# Fitting a nanobody to a Gcp-like domain

How does a binder grip a surface where greasy side chains lie among charges and exposed backbone? Covering nonpolar groups is favorable, but any polar group stripped of water needs a new partner. A site on the Gcp-like domain-containing protein of a Kiritimatiellia bacterium poses this problem.

Target sequence: MKTLYLERSVSSARDGGWVEDIDVSDVELIVVGTGPGSFAGVRAAIAFAQGCSVGNGCEVLALPSPCAIAGEMGFSPSEAYPEGEILAVVGDARRGKRWICIFSGKRGPVEVFQVSQGEVEGAVPKGAKVVSPDDARLAQELKEAFGKNYLGLKSPTSEGLRLYAQSDSSALLSDVRPIYLNPAVRD

Starting nanobody: EVQLVESGGGLVQAGGSLRLSCAASGSISRVVSMRWYRQAPGKQRELVASIYILDITEYVDSVKGRFTISRDNAENTLYLQMNSLKPEDTAVYYCWDLLASGSDESYWGQGTQVTVSS

Folding the sequences together gives this model.
Amino acid sequence: MKTLYLERSVSSARDGGWVEDIDVSDVELIVVGTGPGSFAGVRAAIAFAQGCSVGNGCEVLALPSPCAIAGEMGFSPSEAYPEGEILAVVGDARRGKRWICIFSGKRGPVEVFQVSQGEVEGAVPKGAKVVSPDDARLAQELKEAFGKNYLGLKSPTSEGLRLYAQSDSSALLSDVRPIYLNPAVRD
Amino acid sequence: EVQLVESGGGLVQAGGSLRLSCAASGSISRVVSMRWYRQAPGKQRELVASIYILDITEYVDSVKGRFTISRDNAENTLYLQMNSLKPEDTAVYYCWDLLASGSDESYWGQGTQVTVSS
């Protein structure tokens, strides 16, 4: 089975080049990262995957993009999961809001939650390791909240998405829509 | 408005058990973090147990192994199962919800009294 992993939620990522340059003629499954993150990047990746499905019948499944960070860092569900360790991925949801995704080694669908900026510290279990794809904007606030547990910048990648999906296929979703924590301005 | 109502307290002999409940009303659509606190006469309110997303739990050392925090998200209800109770556990017990209480740091319900006799 040929599987393609597409993760485009970070706005400056050039992971694997333009989606239009990918040869999908033998692809049977596409796993796409659904954000949170770059609206344009996530929508482009989803549209590409859905177009391939119409064109050659491949299946399309989804993961929240923070799963790619967890996969890269070794926080996907497995027998090798670090016992008792928690990873929290925190990002900028705009307008004083933050999104949080927490990994504990549990299998199954992964949820992303939105809280107000002042609620981030209380939403994260004590002793969790904390990272952010939005470190450039959030580093000061996350360092103040989490101290040495804030490990800095981690960005989702297609390889991280692959690692997570291979560790826990029960996390894959058939609902392939961007995760929108805040509605678009026009909505 | 979210309202938190604690119940299940009472008088119990040392070694006994009680189960506290906290009913949450209003629009708690995504319960992120909830806690139990307690306040003994003349003392400051102290954290007892926390529950987070994915049912990750944390306990203060003095109750670890004896108390169990849990919740039923479908019913918007938080529980504290208290076993092997000691006179030192005597206090008014309060629940706390991040999304309700975090926006109003002075918000507390009436609590529920737990009295453990020797």

None of these binders has been made or assayed, so all structures and outcomes are computed. Numbering is sequential along each chain and follows no antibody scheme. Each step places one mutation in the current lead, initially the starting nanobody.

## Contacts across the three CDR loops

Problem: Binder Val32, in CDR1, rests against target Phe113 and Ala123. Does mutating Val32 to Phe enhance predicted affinity?

Solution: No, predicted affinity is greatly diminished, and no reliable binding position emerges. A benzyl group is probably too large for the space valine fills.

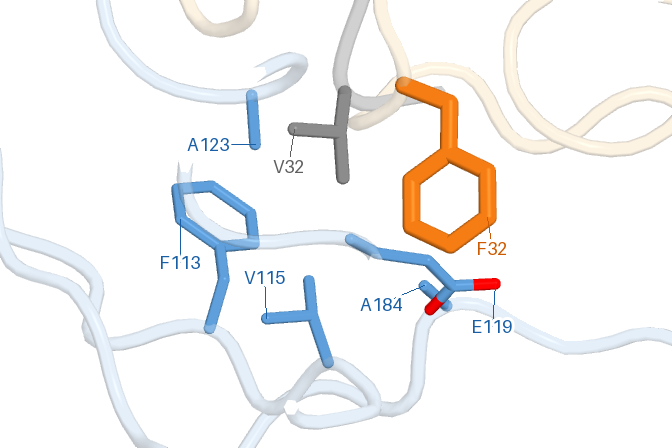
Val32 to Phe near target Phe113 and Ala123, with the old side chain gray, the new one orange and target residues blue. Only one of the repeated predictions is pictured each time, with dashes for its possible hydrogen bonds; the text counts only contacts that most of the models share.

Problem: Binder Leu98, in CDR3, touches target Glu119, Gly122 and Ala123. Would the Leu98 to His variant outcompete the current lead?

Solution: No, it is predicted to lose badly, and its placement is uncertain. The polar ring may be a poor substitute for leucine's hydrocarbon against this helix.

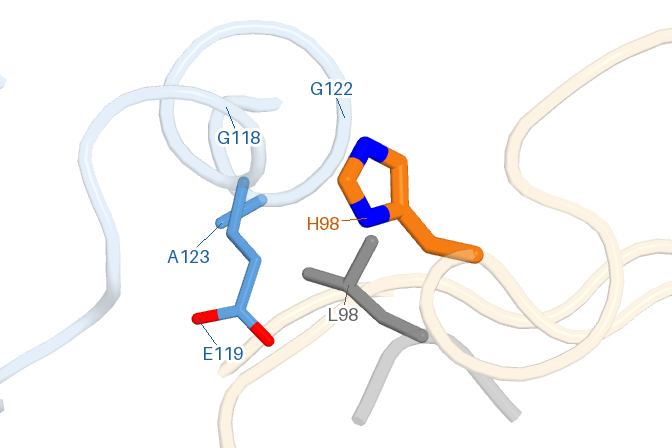
Leu98 to His, with target Glu119, Gly122 and Ala123.

Problem: Binder Ile56, in CDR2, meets target Ile86, Ser104 and Pro125. Would you expect Ile56 to Met to help engagement?

Solution: No, it is expected to hinder engagement severely, leaving no well-defined complex. Methionine is also nonpolar, so isoleucine's branched shape may matter.

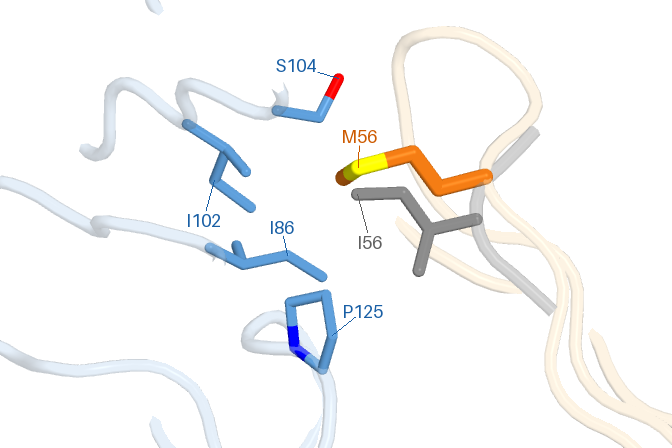
Ile56 to Met, with target Ile86, Ser104 and Pro125.

Problem: Binder Ser33, in CDR1, hydrogen-bonds to the backbone of target Gly122. Does Ser33 to His enhance predicted affinity?

Solution: No, predicted affinity is comparable, and serine stays. Histidine also bonds to Gly122, which may explain the tolerance, although binder Glu58 loses contact with target Pro125.

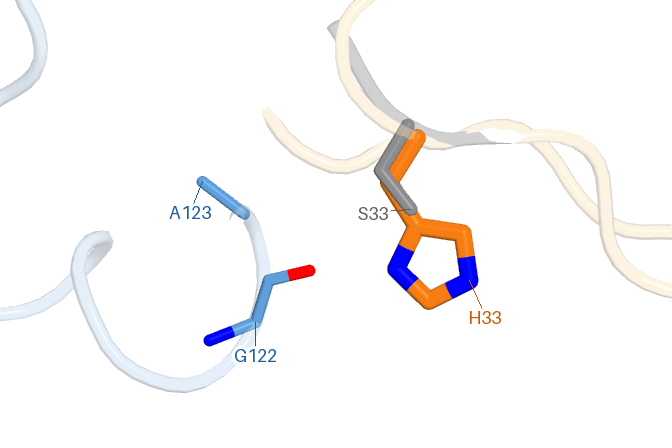
Ser33 to His, with target Gly122 and Ala123.

## Along CDR2

Problem: Binder Glu58 lies against target Pro125 and Lys126 and hydrogen-bonds to the Lys126 backbone. Would the Glu58 to Lys variant outcompete the current lead?

Solution: No, it is predicted to fall far behind, with no settled orientation. Lysine cannot accept a hydrogen bond, and target Lys126 may repel it.

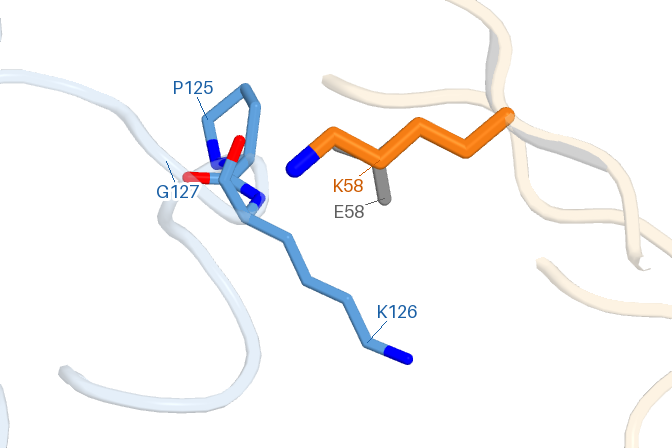
Glu58 to Lys, overlaid on the earlier design's pose, with target Pro125 and Lys126.

Problem: Binder Ile56 sits among target Ile86, Ser104 and Pro125. Would you expect Ile56 to Val to help engagement?

Solution: No, modelled engagement is much poorer, and the docking is unreliable. Valine keeps the branch but is one carbon shorter. Together with the methionine result, this suggests that both reach and shape matter.

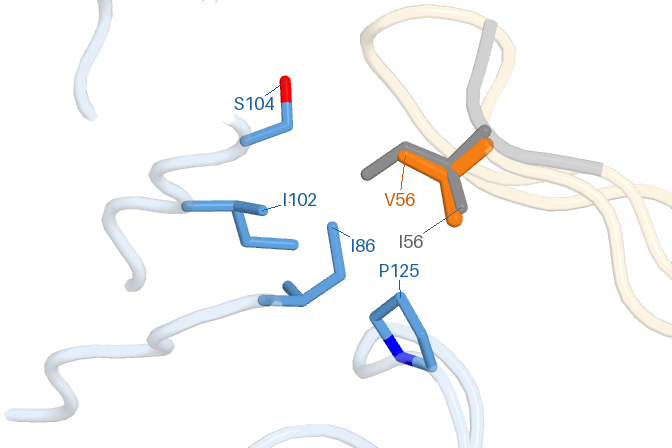
Ile56 to Val, with target Ile86, Ser104 and Pro125.

Problem: Binder Asp55 has no consistent contact with the target. Does Asp55 to Glu enhance computed affinity?

Solution: No, computed affinity is similar, and aspartate stays. Glutamate finds no lasting partner either, so the extra carbon probably changes little.

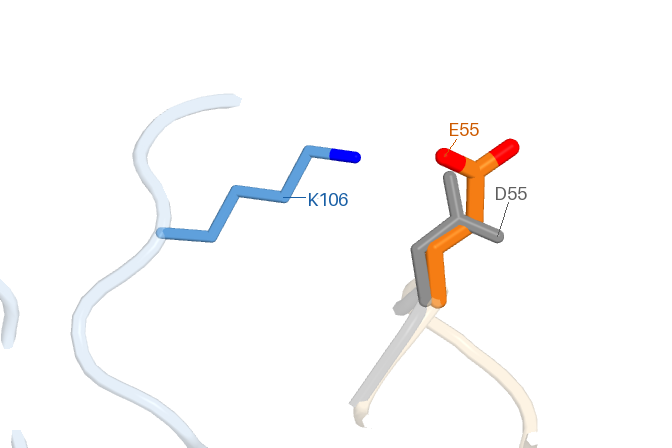
Asp55 to Glu, with target Lys106.

## CDR3 and CDR1 beside the target's strand and helix

Problem: Binder Leu99, in CDR3, only grazes target Val115 and Glu119. Would the Leu99 to Lys variant outcompete the current lead?

Solution: No, it is predicted to lose. Yet lysine touches target Glu119 and Val185 and forms a salt bridge with Glu119, while binder Val31 gains contact with target Phe113. These contacts do not explain the loss, though removing water from the charges may cost more than pairing them returns.

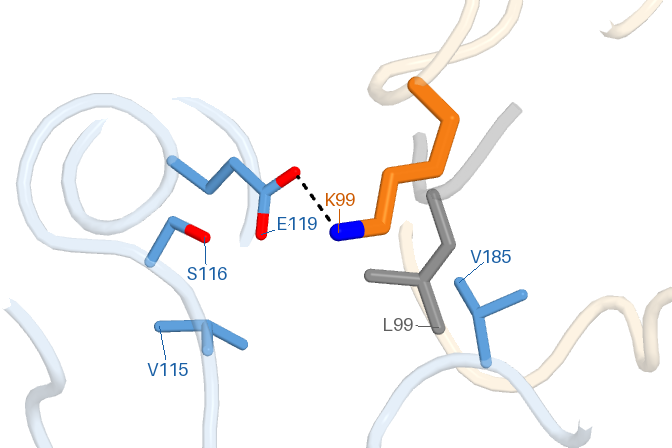
Leu99 to Lys, with target Val115, Glu119 and Val185.

Problem: Binder Leu99 lightly brushes target Val115 and Glu119. Would you expect Leu99 to Phe to help engagement?

Solution: Yes, it is predicted to help, and this variant becomes the current lead. Phe99 settles against both target residues. Its broad ring probably fills space that leucine leaves open, without bringing in a charge as lysine does.

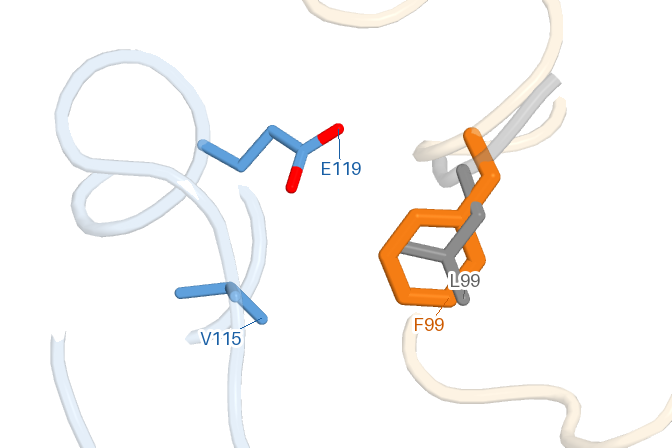
Leu99 to Phe, with target Val115 and Glu119.

Problem: Binder Val32 still touches target Phe113 and Ala123. Does Val32 to Arg enhance predicted affinity over the current lead?

Solution: No, predicted affinity drops sharply, and no convincing complex forms. Arginine and phenylalanine differ chemically but are both large, which points to limited room.

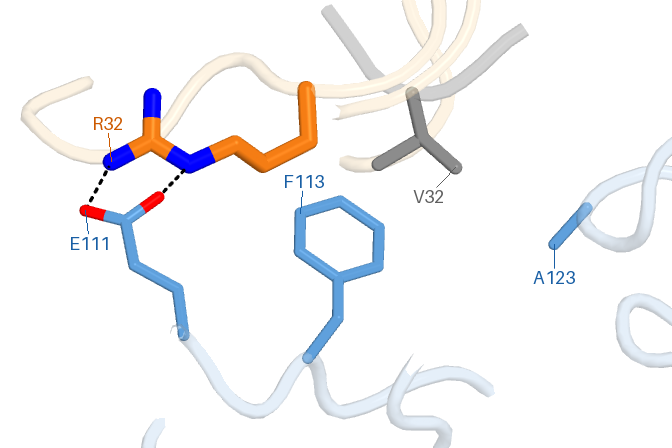
Val32 to Arg, with target Glu111, Phe113 and Ala123.

## The target surface facing CDR2

Problem: Binder Tyr52 lies across target Ala123, Val124 and Pro125. Would the Tyr52 to Met variant outcompete the current lead?

Solution: No, it is predicted to lose by a wide margin, with its position unresolved. Aromatic rings sit well against proline, and a flexible chain probably cannot replace that flat face.

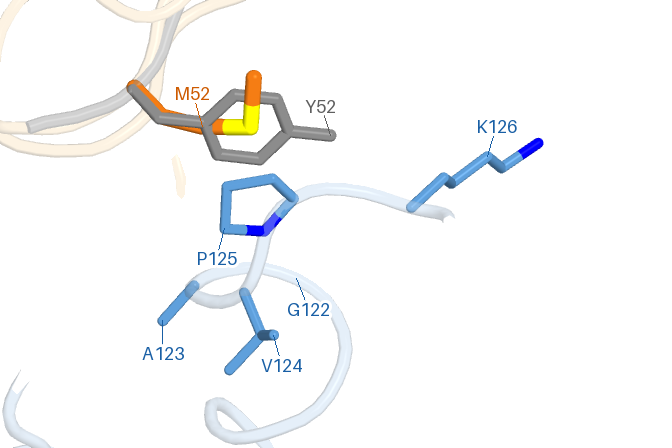
Tyr52 to Met, overlaid on the earlier design's pose, with target Ala123, Val124 and Pro125.

Problem: Binder Glu58 touches target Pro125 and Lys126, bonding to the latter's backbone. Would you expect Glu58 to Gln to help engagement?

Solution: No, expected engagement is far weaker, and the binder cannot be placed with confidence. Glutamine is similar in size and can still hydrogen-bond, so the negative charge appears important.

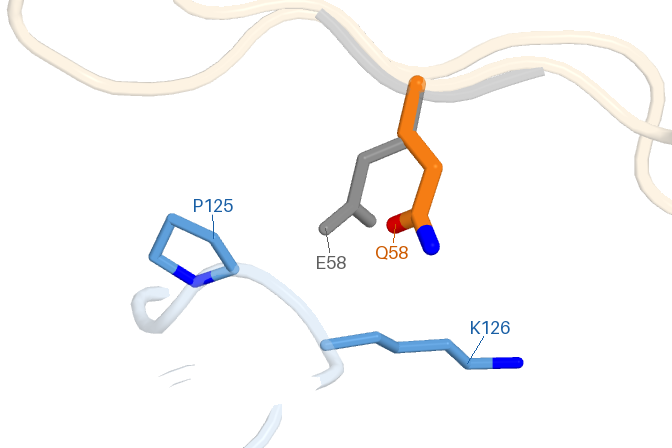
Glu58 to Gln, overlaid on the earlier design's pose, with target Pro125 and Lys126.

Problem: Binder Glu58 makes those same contacts with target Pro125 and Lys126. Would the Glu58 to Ser variant outcompete the current lead?

Solution: No, it is predicted to lose heavily, with no dependable binding geometry. All three replacements remove the carboxylate, which plausibly suits both the backbone NH and the positive charge of Lys126.

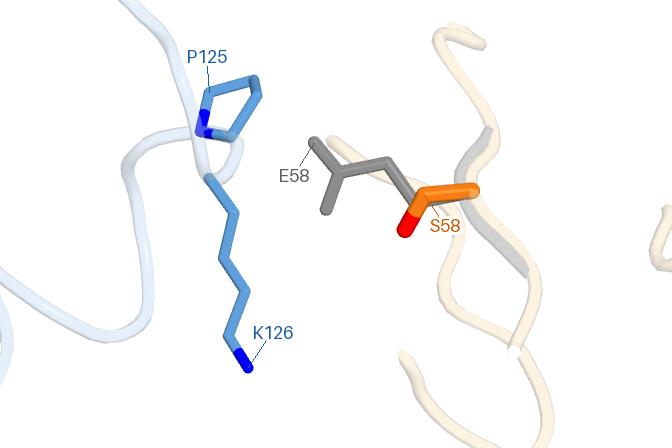
Glu58 to Ser, overlaid on the earlier design's pose, with target Pro125 and Lys126.

Problem: Binder Ile53 presses against target Ile102 and Phe113. Does Ile53 to Leu enhance modelled affinity?

Solution: No, modelled affinity is greatly diminished. Leucine keeps both partners, but binder Arg30, Val32 and Tyr52 lose their packing against target Glu111, Phe113 and Ala123, respectively. Moving the branch may unseat the surrounding interface.

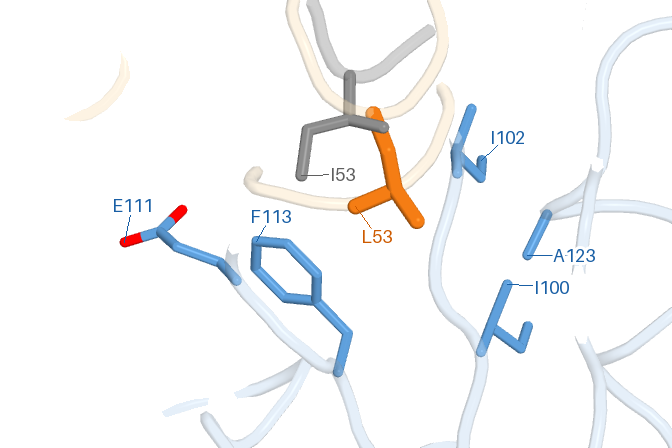
Ile53 to Leu, with target Ile102, Glu111, Phe113 and Ala123.

## Along CDR3

Problem: Binder Asp104 has no stable partner on the target. Would the Asp104 to Gly variant outcompete the current lead?

Solution: Yes, it is predicted to, and it becomes the current lead, keeping Phe99. The Gly104 backbone hydrogen-bonds to both the backbone and the side chain of target Ser116. Binder Trp96, Leu98 and Ala100 gain contact with target Gly122, Val115 and Phe113, respectively, while binder Arg30, Val32 and Leu98 lose packing against Glu111, Ala123 and Gly122. Glycine's flexibility may let the loop lie along the target strand, and shedding a charge may also help.

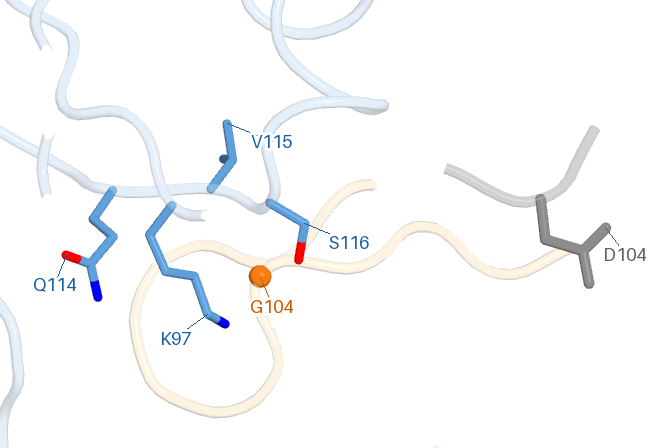
Asp104 to Gly, with the old binder overlaid on the new pose, near target Lys97, Gln114, Val115 and Ser116.

Problem: Binder Leu98 now touches target Val115, Glu119 and Ala123. Would you expect Leu98 to Asn to help engagement?

Solution: No, it is predicted to hinder engagement greatly, leaving the bound arrangement unclear. As with histidine, a polar group seems ill suited to this patch.

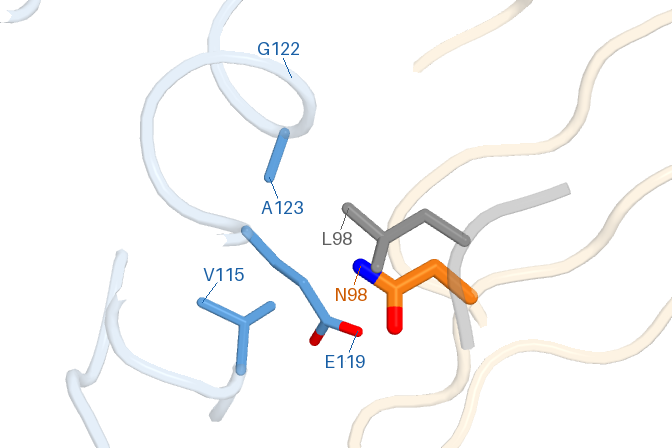
Leu98 to Asn, with target Val115, Glu119, Gly122 and Ala123.

## The whole interface

The best design carries Leu99 to Phe and Asp104 to Gly. It is predicted to bind far better than the starting nanobody, with a confidently modelled interface.

Final sequence: EVQLVESGGGLVQAGGSLRLSCAASGSISRVVSMRWYRQAPGKQRELVASIYILDITEYVDSVKGRFTISRDNAENTLYLQMNSLKPEDTAVYYCWDLFASGSGESYWGQGTQVTVSS

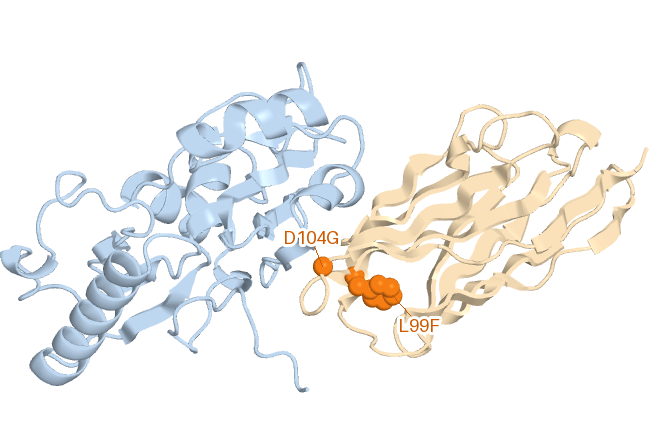
The final complex, with the target pale blue, the binder pale orange and side chains that differ from the start as orange spheres.

The predictions favor a closely fitted, mostly nonpolar binding surface. On the binder, that means a small Val32 against target Phe113, isoleucines at 53 and 56, an aromatic Tyr52 over target Pro125, and a nonpolar Leu98 against the helix. Position 99 favors an aromatic ring, and position 104 favors glycine.

Around this core, the models favor a carboxylate at binder position 58 for target Lys126, and accept serine or histidine at 33 and either acid at 55. In the final model, binder Arg30 also forms a salt bridge with target Glu111, and the CDR3 backbone bonds to target Lys97, Gln114, Ser116 and Glu119.

The predictions argue against bulk at binder position 32, polar groups at 98, lysine at 99, and losing the ring at 52 or the acid at 58. At 53 and 56, they disfavor even conservative nonpolar swaps.